The starting design is a 67-residue minibinder that lays two helices against a largely helical face of its target, a DUF4145 domain-containing protein from Lactobacillaceae.

Target sequence: MLAQFPNNSVRSFDPLIQKCSPRFVDLYNSAFDAEQNGHLDLAGMGYRASLEVLIKDWALQYSGESKDTISKYNLNNAISHFLQNDVAAFASSDVVREFGNDFTHWDRPDNFEAISYLSVIKTYMDIFINSVLIRLQISNPPAGRAHHSDSNNN

Starting binder: MTPQERVERAFREGAERLRRDFREKKREARAKNPDGRPTRAQKRELGRFLLRKAREHLAEVARVARQ

The binder's first helix places Phe11, Leu18 and Phe22 on mostly hydrophobic surface, while Arg19, Arg23, Lys26 and Arg30 form salt bridges along an acidic strip: target Asp94, Glu98, Asp102 and Asp107. The second helix lies across target Phe112, Tyr117, Val120 and Tyr124.

Every structure and effect on binding here comes from a model's prediction and assessment of the interface, not from measurement. Each variant is compared with the parent sequence, the best design up to that point.

## Positions 23 and 40

What happens when two binder arginines change, in Arg23→His + Arg40→Lys? Predicted binding is much weaker. Arg23 forms a salt bridge with target Glu98, which the shorter, mostly neutral histidine hardly reaches, and binder Leu18 also loses its packing on target Phe99. Position 40 only grazes target Asp110 either way, so the lost bridge is the likelier cause.

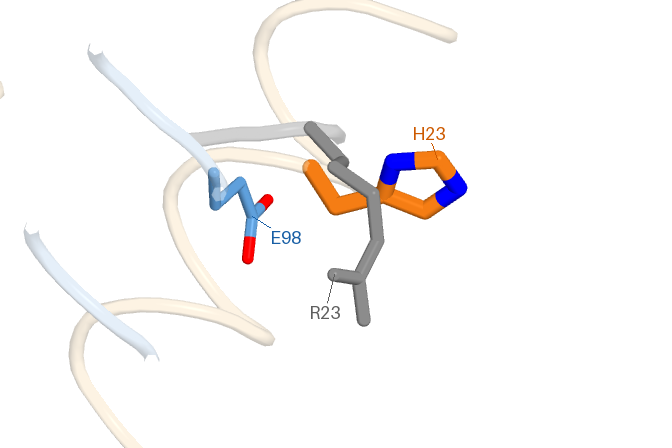
Arg23→His beside target Glu98, with the old side chain gray, the new one orange and target residues blue. Only one of the repeated predictions is pictured each time, with dashes for its possible hydrogen bonds; the description keeps to bonds found in a majority of the models.

## Positions 8 and 43

How does Glu8→Ile + Lys43→Tyr fare? It is expected to hurt. Position 8 rests on target Val87 before and after. The tyrosine trades lysine's hydrogen bond to the backbone of target Arg108 for hydrogen bonds to Asp107. Removing a positive charge beside this acidic target loop may be costly, though neither mutation is tested alone.

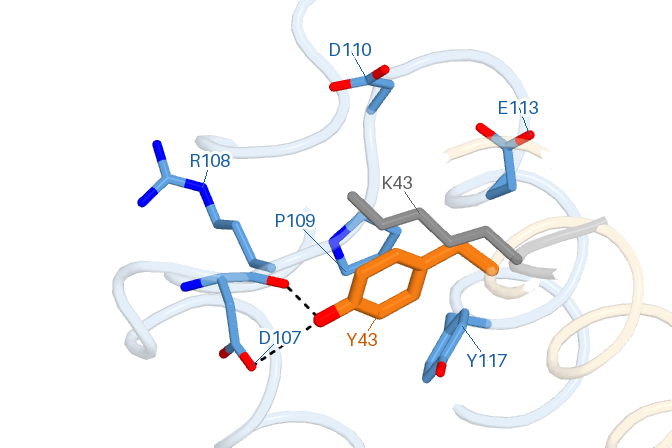
Lys43→Tyr among target Asp107, Arg108, Pro109, Asp110 and Glu113.

## Positions 11 and 19

What about Phe11→Arg + Arg19→Lys? Predicted binding is far weaker, and the model cannot place the binder reliably. Phe11 normally nestles among target Ala88, Ala91, Ser92, Tyr124 and Ile127, a largely nonpolar pocket that probably resists a buried charge. The change at 19 may also contribute.

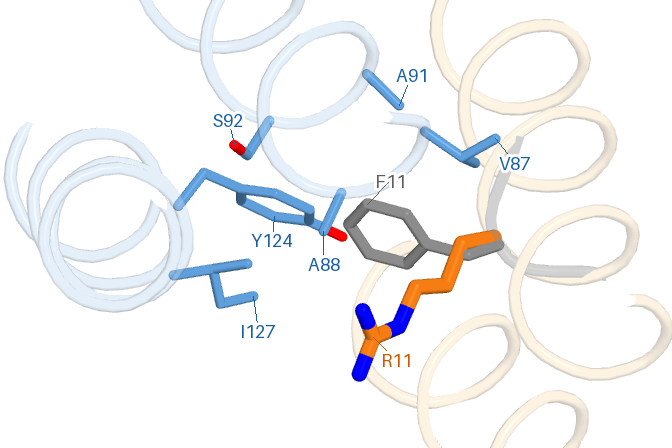
Phe11→Arg, overlaid on the parent pose, near target Ala88, Ala91, Tyr124 and Ile127.

## Positions 22 and 38

Which way does Phe22→His + Pro38→Ala move things? The pair is expected to help, and this variant becomes the parent sequence. Histidine keeps phenylalanine's packing on target Phe99 and Tyr117 while adding hydrogen bonds to Glu98, Asp102 and Tyr117. A polar ring seems well suited to this boundary between aromatic and acidic surface. Binder Lys43 also gains a salt bridge to target Asp107. Position 38, in the binder's loop, only brushes that aspartate with either residue, but an effect through loop flexibility remains possible.

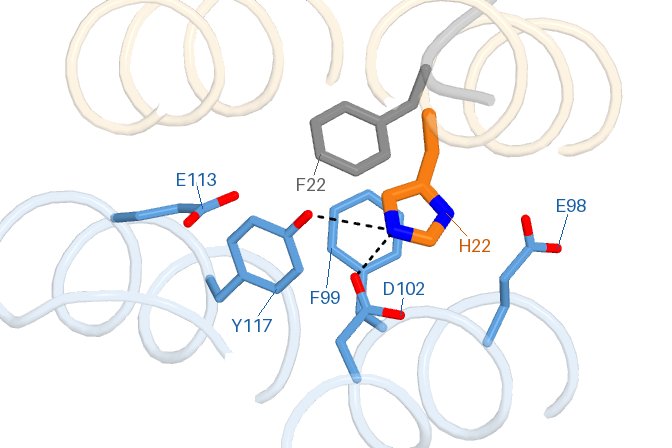
Phe22→His with target Glu98, Phe99, Asp102 and Tyr117.

## Positions 23 and 40 revisited

On this new parent, what does Arg23→Phe + Arg40→Asn do? Predicted binding is weaker. Phe23 finds no lasting contact, and target Glu98 loses its salt bridges to both binder Arg23 and Arg19. Position 40 stays marginal, which again suggests that the charge at 23 matters.

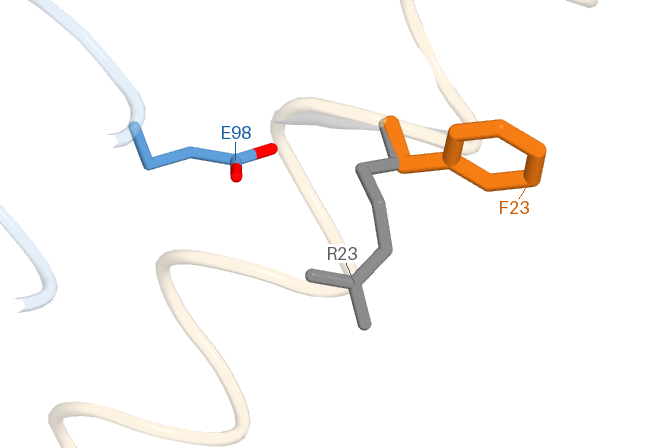
Arg23→Phe beside target Glu98.

## Positions 19 and 22

Does Arg19→His + His22→Phe help or hurt? It is expected to hurt, and the binder sits differently. His19 lies on target Phe90 and Ala91, without arginine's salt bridges. Phe22 lies on target Asp94, Val95 and Glu98, without histidine's hydrogen bonds. Those polar links may help hold the helix in register.

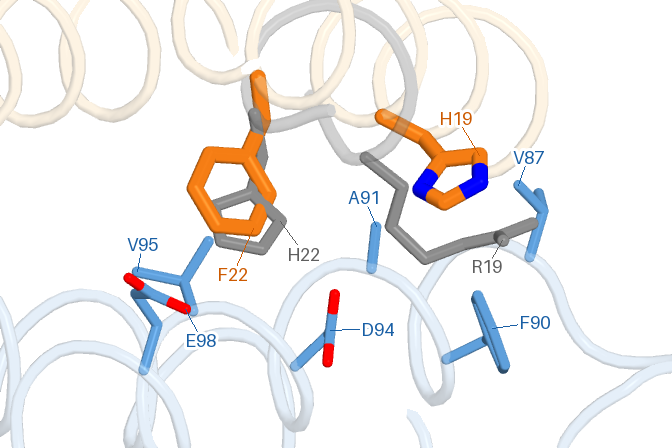
Arg19→His + His22→Phe, with the old binder overlaid on the new pose, near target Phe90, Ala91, Asp94, Val95 and Glu98.

## Positions 18 and 26

What follows from Leu18→Val + Lys26→Asp? Predicted binding is much weaker, with no dependable placement of the binder. Valine may be too short to span target Val95, Phe99 and Tyr124 as leucine does. Aspartate would put a negative charge where lysine pairs with target Asp102. Either could be responsible.

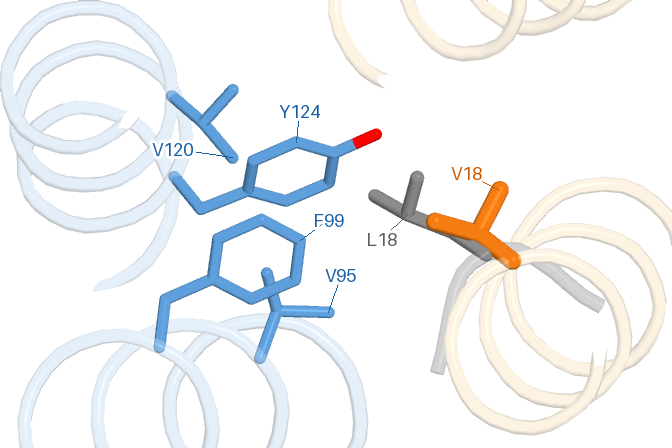
Leu18→Val, overlaid on the parent pose, with target Val95, Phe99, Val120 and Tyr124.

## Position 26

And Lys26→Ile by itself? This mutation is expected to hurt considerably. Isoleucine reaches target Trp106 but gives up the salt bridge to Asp102. Binder Arg37 also leaves target Trp106, and binder Lys43 loses its bridge to target Asp107. The new hydrophobic contact apparently cannot replace these interactions.

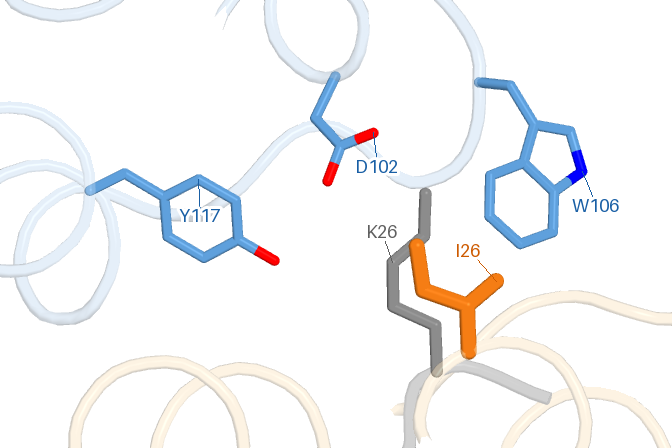
Lys26→Ile with target Asp102, Trp106 and Tyr117.

## Positions 19 and 22 revisited

How does the binder respond to Arg19→Leu + His22→Pro? Predicted binding falls sharply, and no convincing complex emerges. Proline cannot make His22's hydrogen bonds to the target and tends to disrupt a helix. That makes it the main suspect, although leucine's share is unknown.

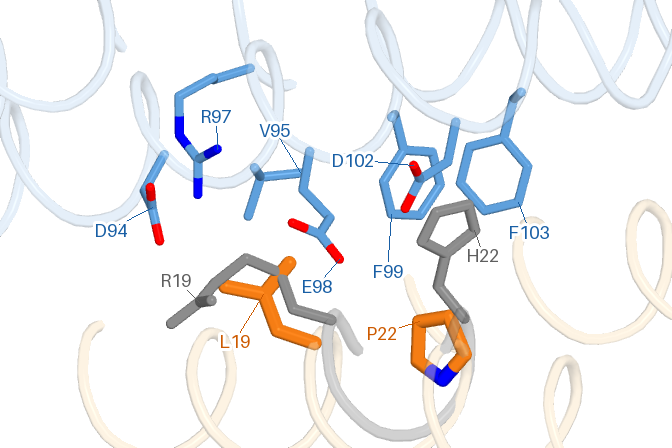
Arg19→Leu + His22→Pro facing target Asp94, Val95, Glu98, Phe99 and Asp102.

## Positions 18 and 23

What would you expect of Leu18→Phe + Arg23→His? Predicted binding is far weaker, and the binder's position becomes uncertain. A rigid ring may not fit leucine's space between target Val95, Phe99 and Tyr124, while histidine probably forfeits the bridge to target Glu98, as it does earlier.

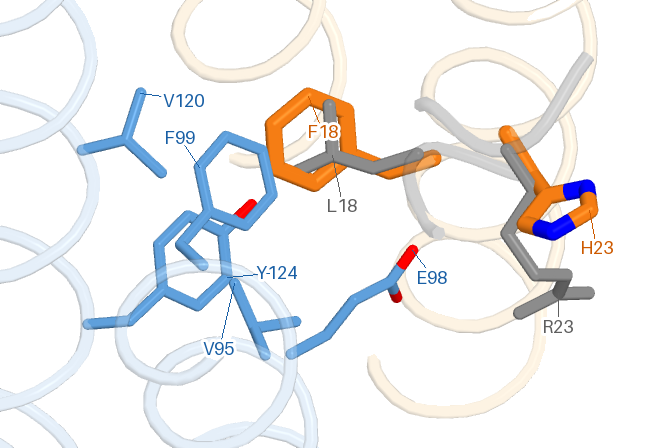
Leu18→Phe + Arg23→His with target Val95, Glu98, Phe99 and Tyr124.

## Positions 40 and 54

On the second helix, what comes of Arg40→Asn + Ala54→Leu? The pair is expected to hurt substantially. Asn40 meets target Phe112, and Leu54 adds target Thr123 to alanine's contacts with Val120 and Tyr124. But binder Leu18 loses target Val95 and Phe99, and binder His22 no longer packs against target Glu98. The local gains seem to come at the first helix's expense.

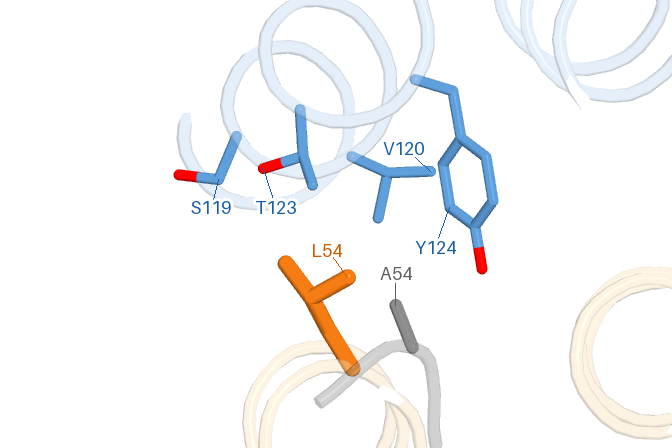
Ala54→Leu in the double variant, near target Ser119, Val120, Thr123 and Tyr124.

## Position 8

What does reversing a charge with Glu8→Lys do? It makes predicted binding much weaker. Both side chains rest on target Val87, while distant packing slips between binder Lys26 and target Asp102, and between binder Lys43 and target Asp110. These contacts do not readily explain so large an effect.

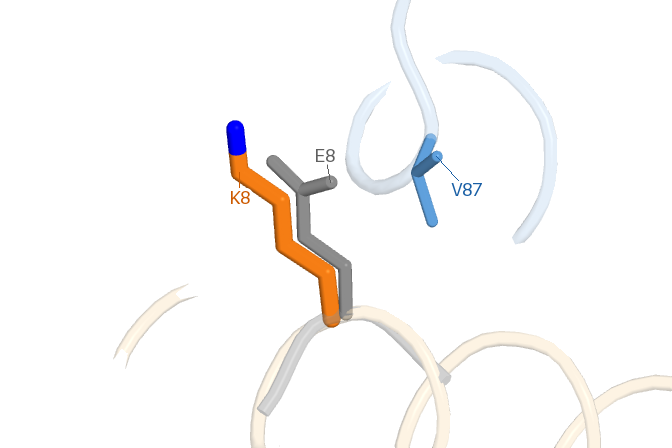
Glu8→Lys beside target Val87.

## Position 54

How does Ala54→Leu behave alone? Predicted binding is far weaker, so this mutation needs no change at 40 to do harm. Despite new contacts, including one with target Thr123, packing is again lost between binder Leu18 and target Val95, and between binder His22 and target Glu98. The larger side chain plausibly acts as a wedge.

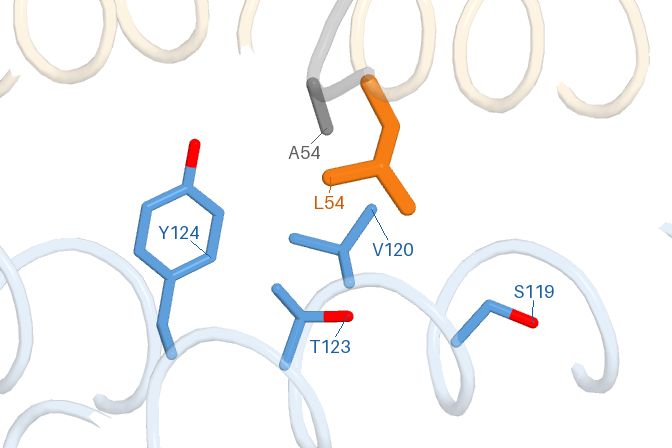
Ala54→Leu alone, near target Ser119, Val120, Thr123 and Tyr124.

## Position 11

Where does Phe11→Asn lead? It is expected to hurt greatly, and the model finds no trustworthy arrangement. A small polar amide would leave the pocket beside target Tyr124 and Ile127 underfilled. As a single mutation, this is the clearest evidence that Phe11 is an anchor.

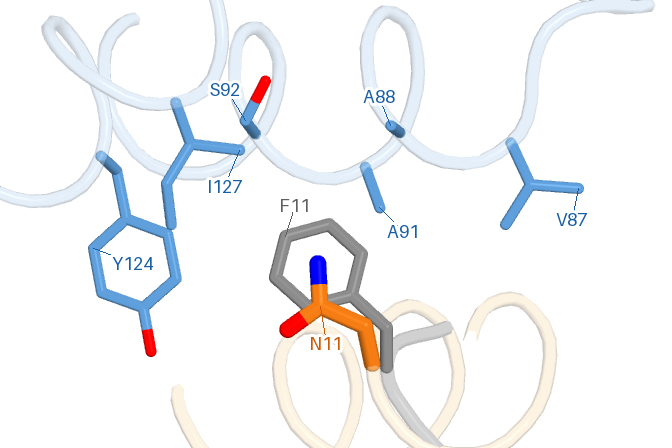
Phe11→Asn, overlaid on the parent pose, with target Ala88, Ala91, Ser92, Tyr124 and Ile127.

## Positions 11 and 15

What if the replacements are hydrophobic, as in Phe11→Leu + Ala15→Met? Predicted binding is much weaker, with the binder's placement unresolved. Leucine may fill the pocket less well than the ring, and methionine may crowd the spot where binder Ala15 meets target Ala91. The two effects cannot be separated.

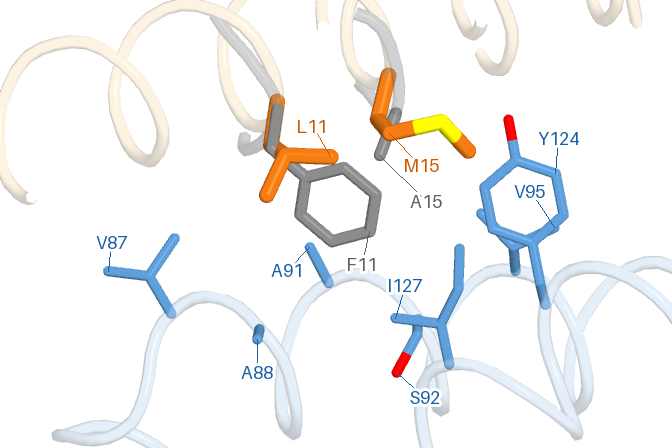
Phe11→Leu + Ala15→Met, overlaid on the parent pose, near target Ala88, Ala91, Val95 and Tyr124.

## Position 18

What is the effect of Leu18→Thr? It is expected to hurt badly, leaving no well-defined complex. Threonine is shorter, polar and less favorable in a helix, so it probably cannot cover target Val95, Phe99 and Tyr124. The valine and phenylalanine variants, though each has a second mutation, also fit a preference for leucine's shape.

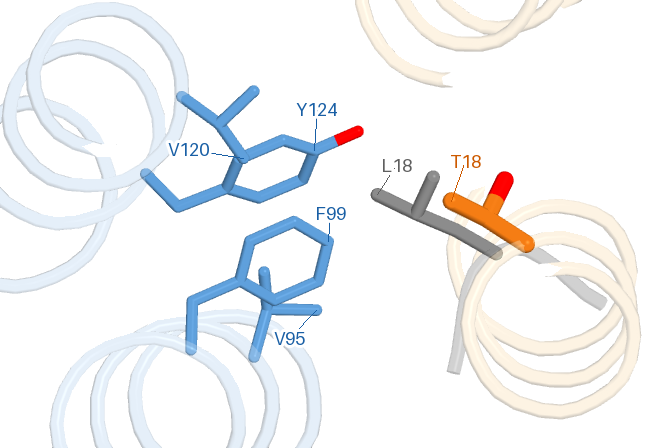
Leu18→Thr, overlaid on the parent pose, with target Val95, Phe99, Val120 and Tyr124.

## Position 19

How does Arg19→Met turn out? Predicted binding is stronger, and the mutation is kept. Methionine gives up the salt bridges to target Asp94 and Glu98 but still packs against both, and against Val95. It also removes a positive charge close to target Arg97. Relief of that repulsion, with packing preserved, may outweigh the lost bridges. The earlier lysine, histidine and leucine variants all carry a second mutation, so they say little about this position alone.

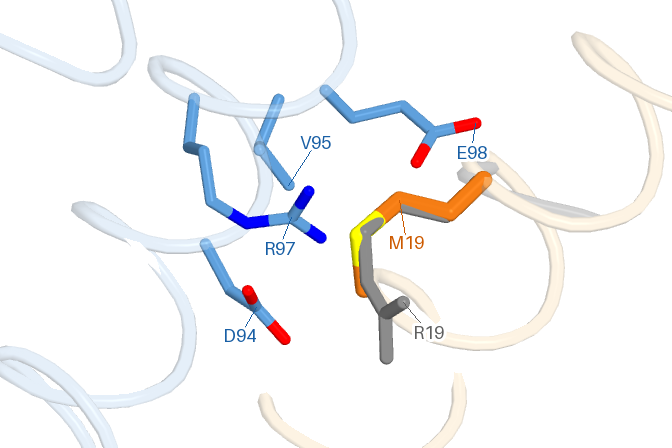
Arg19→Met with target Asp94, Val95, Arg97 and Glu98.

## What this target wants

The best design carries Arg19→Met + Phe22→His + Pro38→Ala, and its predicted binding is much stronger than the starting design's, with a confidently modelled interface.

Final binder: MTPQERVERAFREGAERLMRDHREKKREARAKNPDGRATRAQKRELGRFLLRKAREHLAEVARVARQ

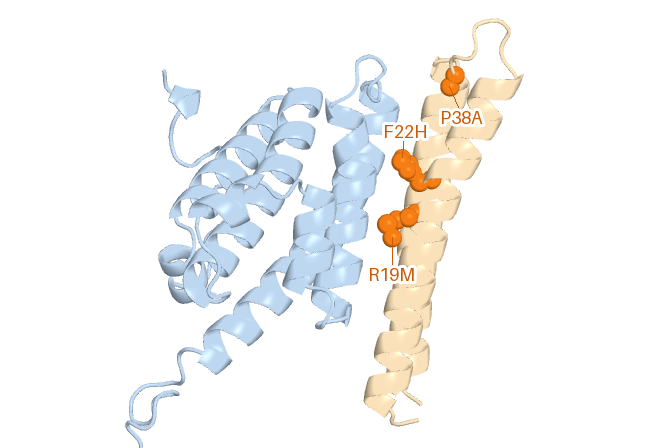
The final complex, with the target pale blue, the binder pale orange and the side chains that differ from the start as orange spheres.

The predictions favor a closely fitted hydrophobic core. On the binder, that means phenylalanine at 11 for the pocket by target Tyr124 and Ile127, leucine at 18 across target Val95 and Phe99, and a small residue, alanine, at 54. Binder Leu50, Leu51, His57 and Leu58 extend this surface, though none is varied here.

Along the acidic strip, they favor matching each binder position to its surroundings: Arg23 for target Glu98, Lys26 for target Asp102, and probably a ring that can form hydrogen bonds at 22. At 19, close to target Arg97, they prefer neutral methionine to arginine.

They argue against polar residues at binder positions 11 and 18, extra bulk at 54, loss of positive charge at 23 or 26, lysine at 8, and probably proline within the first helix. A new contact is best judged together with whatever it displaces elsewhere in the interface.